Mutating a minibinder against a saurian asparaginase-like protein

The target is N(4)-(Beta-N-acetylglucosaminyl)-L-asparaginase-like isoform X3 from Sauria, or possibly one domain of it. Its binding site spans several strands, a helix and the neighboring loops. The binder has 83 residues in three helices.

Target sequence: MAAAAGTWGFSLPAVERMRQRLLRGGLATDCLQEAMADIENDEETGVFVVGRGGYPNKDGIIQCDAAIMEGQPGRFGAVAALHGIGTPLAVARKVMEETPHSFLVGDGAVAFAKDQGFVVEDNSSLMSKKSTEAYQKYLETKKTLKKHDTLGLIALDIYGNITVGKREQHRPESGSDFMPALCQMQMLLVDCVGPHLQLMGGSSDACLLGGKRKHDMRQQPSGSFYLWVSL

Starting binder: SERDRERLSTILAIILYLGMNKMSKEEKKEFLKEYMKVMLKLLGGDKKKVLEIFTDSTKRWIRKNKNSKEDKEVFAEVKKQLR

Co-folded model of the target and the binder:
């Protein structure tokens, strides 16, 4: 069995890309990172929330938070306030794979990304038309936009590996965004690794919905999440 | 297979945890209703099984987010609608 899921209406293209790769025998972590990176680099796939030039901070700078976790061997990597990088989730994966640290922040995260071969770009190259329009509106109103800028993905490959990834724009306005992000990652760690996952299912047949097409995906008009499951 | 059911149950639990973050009370209600519809479809309309999974998942959520009175109210309301 393979499966792909994403949160919010902007996740549909990423879920579709994971589905295609997973059906071809792709590994969960690779499929998730690729789909996330494709959405982050594609200004046409979504609004500035999930595109390359997400919502900038009060200084007009694109900063991102990203985290990735594997269910086995139960490892995790994250970055926060990462600037100059078009694919923050890929850096979070490198933190998971290449360091004993699980979490790097700010200039330290950028320095690590550069050491790992990522190209550090000028802020202007990360800004999209929508990013610029959002910043201009902020300057006119001095109000933070209500729209959320979060994308969460889940991949299950045919080998039984589960990977979870999250990406959001860094919002330093209150500092409280760090605390919710850390709590969320801690909850993911507990759910992906512990025996508590075995207690959830009971003897249920989760029922293979059948199709390997978008018919297996479910969306409400608000677009809260998408789920695809193979046979 | 039994492994596939366990993996799908894990994915559903992770969707719950990912979706509940930074939502208003009304957004949480709508998310959980949508979650319930997807679970019903995946479980062949078995309301009893959906209720079991929902109850277990929300207990784990409350234990980890122990100061969330709003979440307890939302879960109780949605659970009541499922019977």
């Amino acid at each position: 069995m393979a499966a792909a899921a994403g949160t919010w209406g902007f996740s549909l293209p990423a879920v579709e890309r994971m589905r295609q790769r997973l059906l071809r025998g792709g590994l969960a972590t690779d499929c998730l990172q690729e789909a996330m990176a494709d959405i982050e680099n594609d200004e046409e796939t979504g609004v500035f929330v999930v595109g390359r030039g997400g919502y900038p901070n009060k200084d007009g700078i694109i900063q991102c938070d990203a985290a990735i976790m594997e269910g086995q061997p139960g490892r995790f990597g994250a970055v926060a306030a990462l600037h100059g990088i078009g694919t923050p989730l890929a850096v979070a994966r490198k933190v998971m794979e290449e360091t004993p640290h699980s979490f790097l922040v700010g200039d330290g995260a950028v320095a690590f990304a550069k050491d790992q071969g990522f190209v550090v770009e000028d802020n202007s190259s990360l800004m999209s038309k929508k990013s610029t329009e959002a910043y201009q509106k902020y300057l006119e109103t001095k109000k933070t936009l209500k729209k959320h800028d979060t994308l969460g993905l889940i991949a299950l490959d045919i080998y039984g590996n589960i990977t979870v990834g999250k990406r959001e724009q860094h919002r330093p306005e209150s500092g409280s965004d760090f605390m919710p992000a850390l709590c969320q990652m801690q909850m993911l760690l507990v759910d992906c690794v512990g025996p508590h996952l075995q207690l959830m299912g009971g003897s249920s047949d989760a029922c293979l919905l059948g199709g390997k097409r978008k018919h297996d995906m479910r969306q409400q008009p608000s677009g809260s999440f998408y789920l695809w499951v193979s046979l | 297979s039994e492994r596939d059911r366990e993996r799908l149950s894990t994915i559903l639990a992770i969707i719950l945890y990912l979706g509940m973050n930074k939502m208003s009370k009304e957004e949480k209600k709508e998310f959980l209703k949508e979650y319930m519809k997807v679970m019903l479809k995946l479980l062949g309309g078995d309301k009893k099984k959906v209720l079991e999974i929902f109850t277990d998942s929300t207990k784990r959520w409350i234990r980890k987010n122990k100061n969330s009175k709003e979440d307890k109210e939302v879960f109780a309301e949605v659970k009541k609608q499922l019977r």

All structures and outcomes here are computed predictions about the interface, and none is measured. Each round mutates the baseline, the best design so far, and is compared with it.

1. What does I15L do on the binder's first helix, where isoleucine rests against the target's A5 and F225? It is predicted to bind better and becomes the baseline. Leucine keeps both partners, while the binder shifts and its L18 leaves the target's T7. Moving the side chain's branch farther from the backbone may suit the helix and this nonpolar surface.

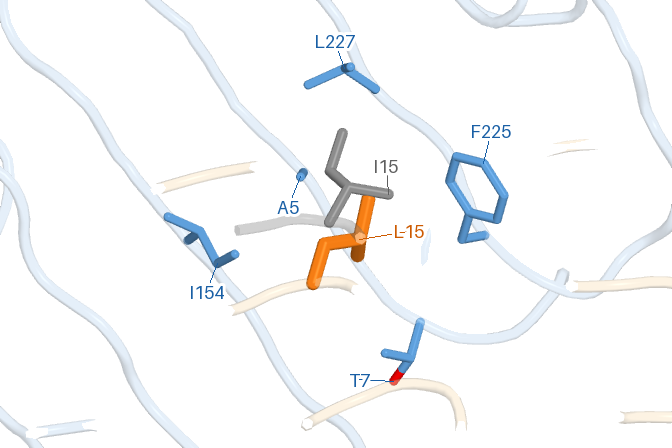
I15L near A5, I154 and F225, with the old side chain gray, the new one orange and target residues blue. Only one of the repeated predictions is pictured each time, with dashes for its possible hydrogen bonds; the discussion ignores those that don't recur across predictions.

2. On the third helix, binder K64 only grazes the target's Q184, so what happens with K64D? Computed binding goes up, and the mutation is kept. The binder moves a little, and D64 makes a backbone hydrogen bond with Q184. Since that bond involves backbone, the gain may owe more to positioning than to the reversed charge.

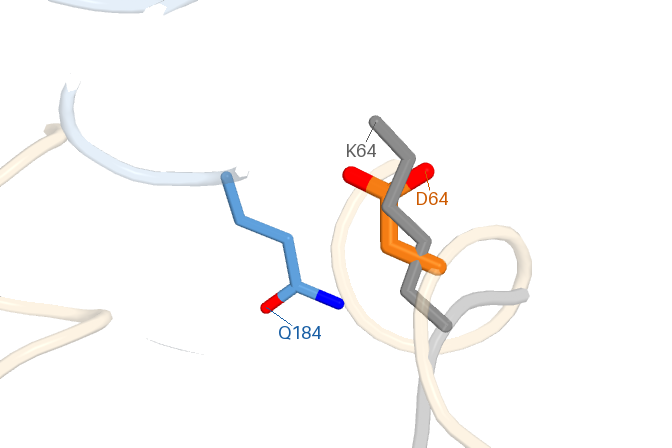
K64D beside the target's Q184.

3. How about A13Q, at a first-helix alanine that hardly reaches the target's L188? This is computed to be favorable and joins the baseline. Glutamine lies against L188, although binder I14 loses the target's M185. The longer side chain probably covers nonpolar surface that alanine leaves open.

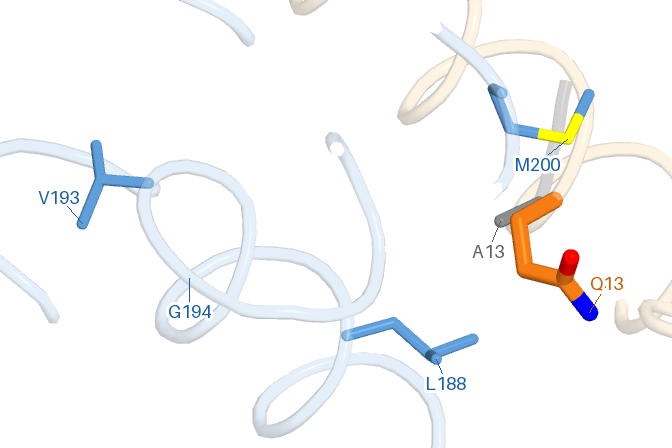
A13Q with the target's L188, V193 and G194.

4. Does K49T matter, at a third-helix position with no lasting hold on the target? Computed binding stays about level, and the baseline stands. Threonine finds no regular partner either, so the position seems to lie outside the working interface.

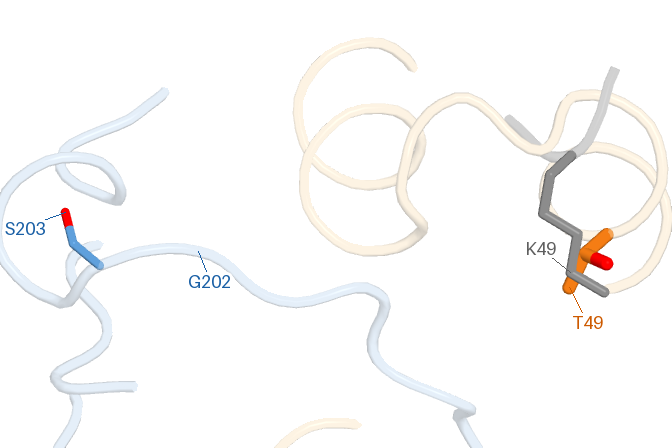
K49T with the target's G202 and S203.

5. Binder L42, on the second helix, leans on the target's L208; what follows from L42Y? It is predicted to bind far worse and is dropped. Tyrosine meets V229 and L231 instead, and the binder shifts. Its L15 and L18 gain contacts, but its K22 loses a salt bridge to the target's E168. The bulky, polar-tipped ring may fit poorly where leucine sits.

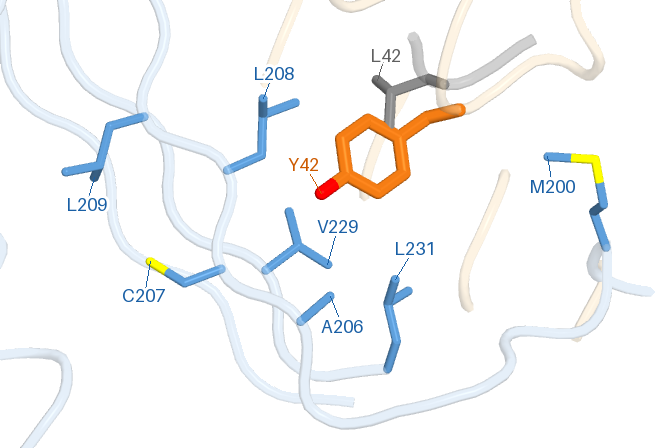
L42Y among the target's L208, L209, V229 and L231.

6. What comes of pairing E30D with E34D on the second helix, where E30 skims the target's S222 and E34 lies against F225? The pair is predicted to be tolerated, without displacing the baseline. D30 brushes S224, while D34 hydrogen-bonds to S224 and retains F225. An added bond at a probably exposed edge may do little more than replace one to water.

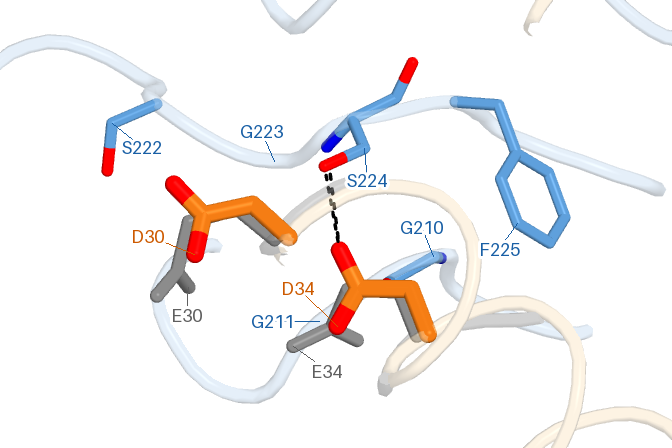
E30D and E34D near the target's S222, S224 and F225.

7. Binder F31, also on the second helix, touches the target's F225, so what is the effect of F31Y? Predicted binding is essentially unchanged, and phenylalanine stays. Tyrosine keeps F225 and adds G223, with some contacts gained and lost elsewhere. The shared aromatic ring likely does the work, with room for a hydroxyl.

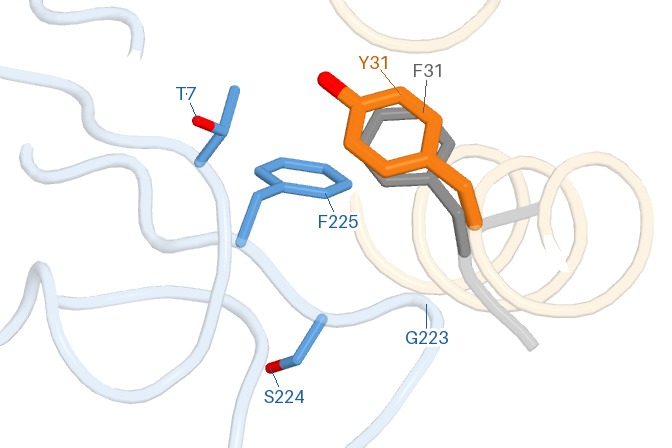
F31Y with the target's G223, S224 and F225.

8. What about E6Q with K22I, both on the first helix? E6 has no regular partner, whereas K22 makes a salt bridge with the target's E168 and a backbone hydrogen bond with K147. The pair is predicted to be advantageous, and both enter the baseline. Q6 just reaches C192, and I22 nestles against T7, W8 and T150; binder N65 also gains a hydrogen bond to Q184. Nonpolar burial beside tryptophan plausibly outweighs the lost salt bridge, though neither mutation is tested alone.

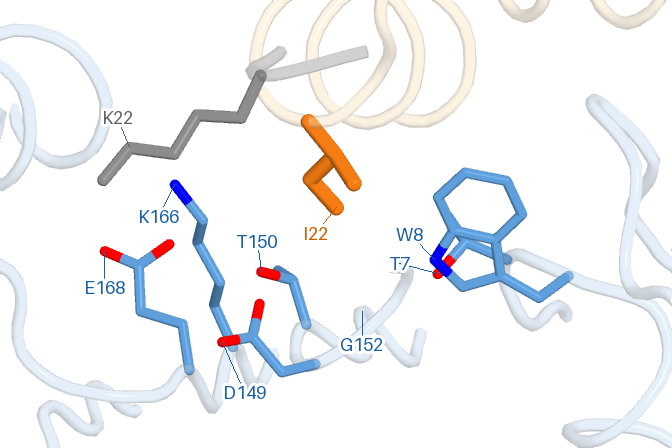
K22I with the target's T7, W8, T150 and E168.

9. Near the start of the first helix, binder D4 touches the target's M1; how does D4K fare? Computed binding goes down, so aspartate stays. Lysine still touches M1, and binder R60 gains a salt bridge to D191. However, binder R7 loses I162, and binder S9 loses P195 and its hydrogen bond to the G194 backbone. The cost may come from disturbing these contacts farther along the helix.

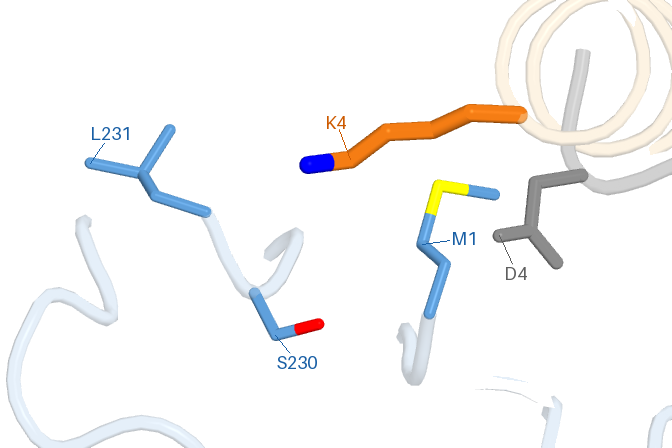
D4K near the target's M1 and L231.

10. What if D4E is combined with E27K? D4 touches the target's M1, while E27, on the second helix, lies against W8 and H148 and hydrogen-bonds to the histidine. The pair is computed to be strongly unfavorable and is discarded. The binder cannot be placed reliably, so its new contacts are unknown. Losing the H148 bond is a plausible cause, but the blame cannot be divided.

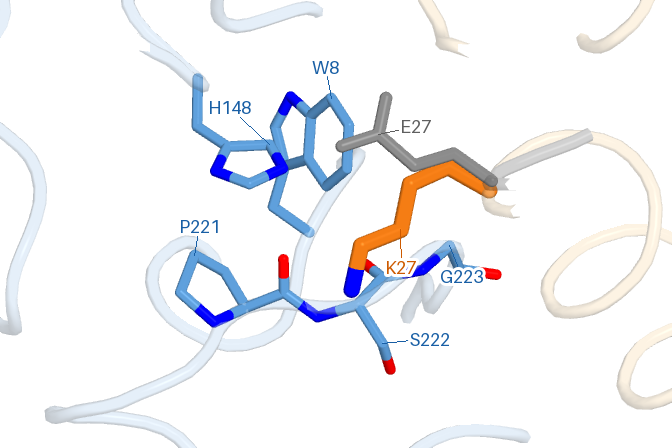
E27K near the target's W8 and H148, with the variant laid onto the earlier design's pose.

11. Where do L18A and E30I lead together? L18, on the first helix, sits against the target's G152, I154 and M185, while E30 has no consistent contact. Computed binding falls sharply, and neither is kept. The binder docks differently, with A18 at F225 and I30 still unengaged. Removing leucine's bulk between strand and helix is the likelier cause, although this round does not isolate it.

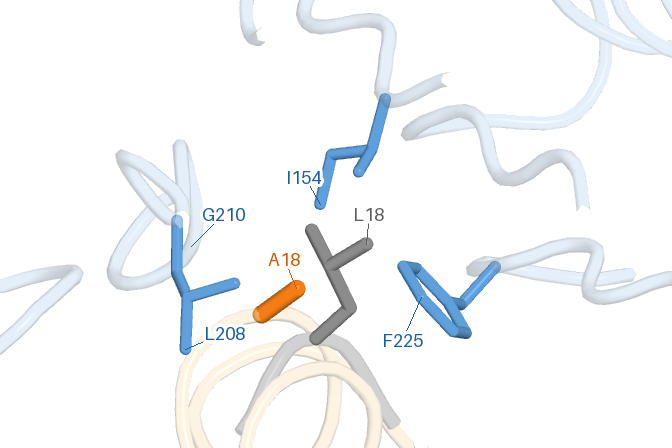
L18A with the target's I154 and F225, with the old binder laid onto the new pose.

12. How does F31A turn out, at the phenylalanine resting on the target's F225? It is predicted to be very damaging, so the baseline holds. Alanine still reaches F225, but the binder slides. Despite some new contacts, its R7, L8 and S9 lose their links to G160, L197 and G194, respectively. Given the tyrosine result, a large ring here seems to brace the whole arrangement.

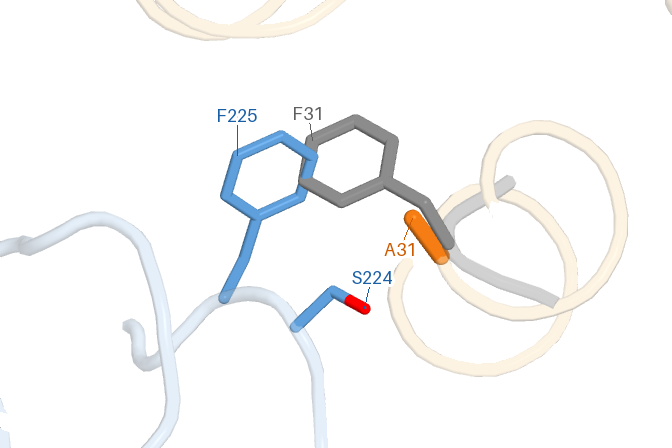
F31A beside the target's S224 and F225, with the old binder laid onto the new pose.

13. What happens when D4E, at the contact with the target's M1, comes with E30A, at a position lacking a regular partner? This design is predicted to bind worse and is set aside. E4 keeps M1 and hydrogen-bonds to its backbone, and A30 grazes S224, but binder S9 loses its bond to G194. Taken with D4K, this suggests that length at position 4 matters beyond charge, though E30A could contribute.

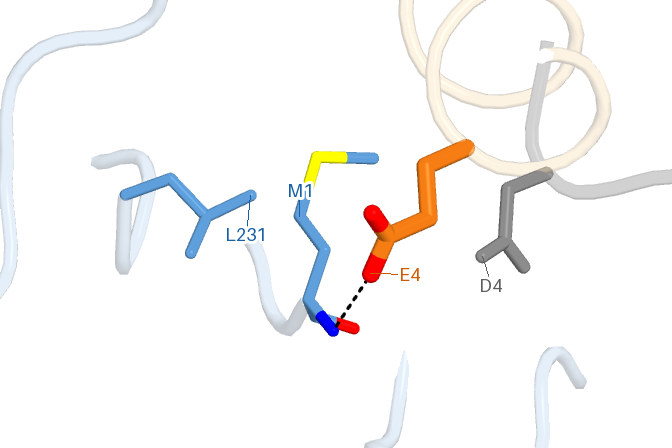
D4E near the target's M1 and L231.

14. Binder Y17, on the first helix, lies along the target's Q184, M185 and L188; what does Y17F change? Computed binding drops steeply, and tyrosine is retained. Phenylalanine keeps Q184 and L188 but loses M185, and the binder's S9 again loses its bond to G194. The hydroxyl may help seat the ring, but the contacts do not fully explain so large an effect.

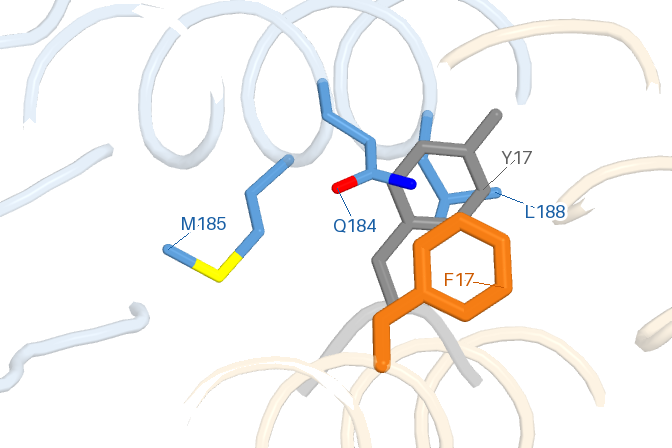
Y17F against the target's Q184, M185 and L188.

15. What is the result of R5W, where a first-helix arginine skims the target's L197 and Q198? It is computed to be about neutral and is not adopted. Tryptophan makes fuller contact with both, so extra coverage at this margin apparently earns little.

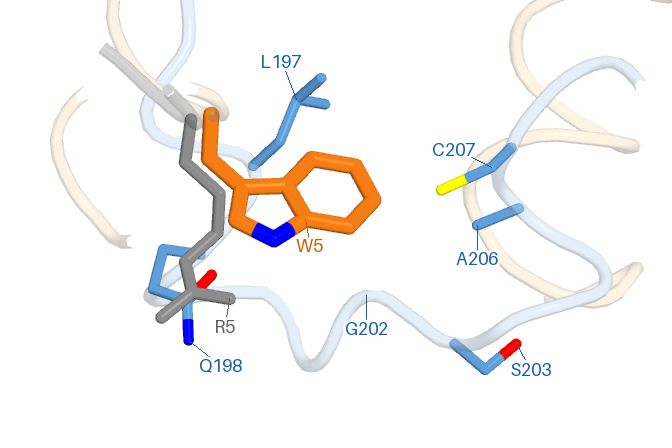
R5W near the target's L197 and Q198.

16. And R5M together with R60K, which also changes a third-helix arginine resting on the target's V193? The prediction scarcely moves, leaving the baseline in place. M5 meets L199, and K60 keeps V193. Position 5 again looks permissive, and lysine's long stem can probably stand in for arginine's.

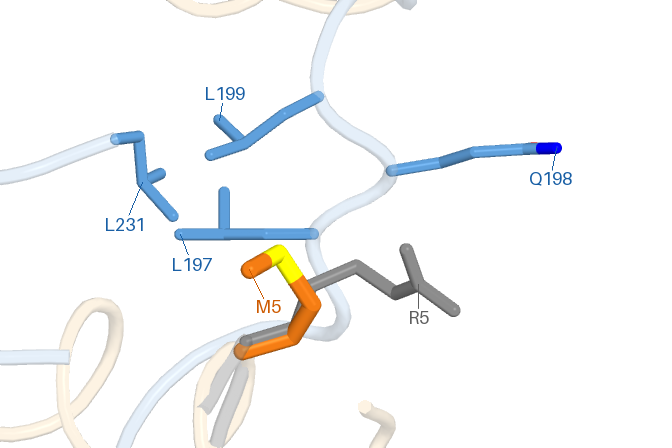
R5M with the target's L197, Q198 and L199.

17. In the current baseline, binder L42 touches the target's L209; what does L42E do there? It is predicted to bind much worse and is rejected. Glutamate holds no lasting contact and the binder shifts, gaining contacts through its L18 and R60 but losing others through L8 and S9. A charge probably suits this greasy patch poorly, and the tyrosine result suggests that shape matters too.

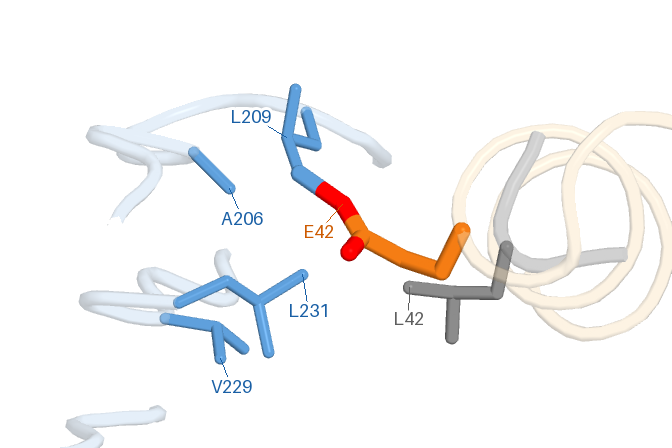
L42E near the target's L209, V229 and L231.

18. Its neighbor K41 also lies against the target's L209, so how does K41L fare? Computed binding holds roughly steady, and lysine remains. Leucine only brushes L209. The binder's Q6 and L12 gain contacts, while its T10 loses a hydrogen bond to the C192 backbone. These changes may cancel, and lysine's stem seems nonpolar enough here.

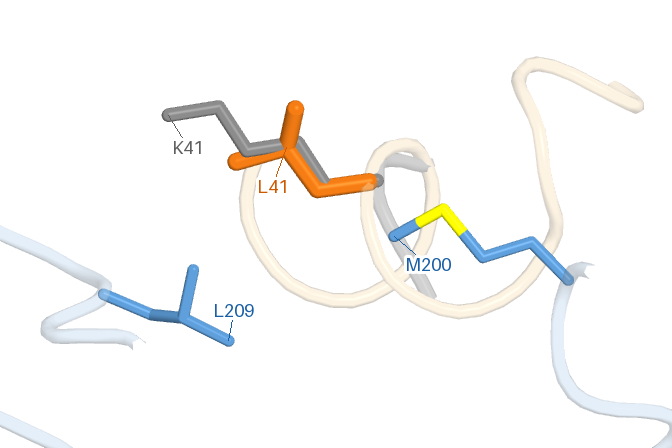
K41L with the target's M200 and L209.

The best design overall is the one from round 8, carrying E6Q, A13Q, I15L, K22I and K64D. It is predicted to bind far better than the start, with a confidently modelled interface.

Final binder: SERDRQRLSTILQILLYLGMNIMSKEEKKEFLKEYMKVMLKLLGGDKKKVLEIFTDSTKRWIRDNKNSKEDKEVFAEVKKQLR

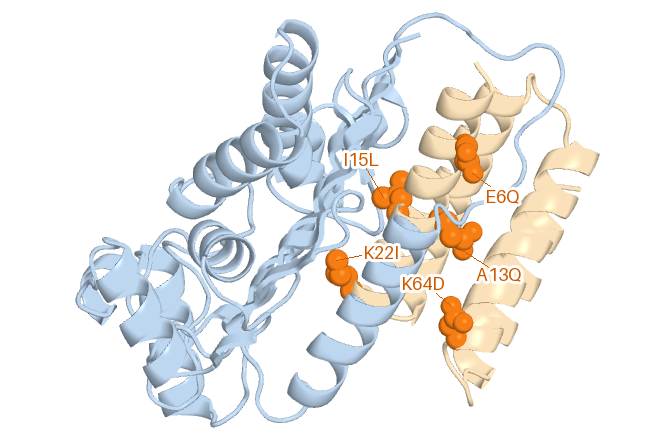
The whole final complex, with the target pale blue, the binder pale orange and side chains that differ from the start as orange spheres.

What does this target want from a binder? The predictions favor a nonpolar face on the first helix, with binder I11, I14 and L18 covering the strands around the target's I154, and L15 meeting F225. They favor tyrosine at 17 and glutamine at 13 beside the target's L188, and probably isoleucine at 22 beside W8. On the second helix, they favor an aromatic ring at 31 against F225 and leucine at 42 against L209.

Among polar contacts, the predictions favor aspartate at 4 and 64, and probably keeping E27 by the target's H148. The hydrogen bond from binder S9 to the G194 backbone also looks worth protecting, since it disappears in several designs predicted to bind worse. Binder positions 5, 34, 41, 49 and 60 accept the substitutions tried, with no computed gain. The changes to avoid are shrinking 31 and probably 18, removing the hydroxyl at 17, lengthening 4, and placing a bulky ring or a charge at 42.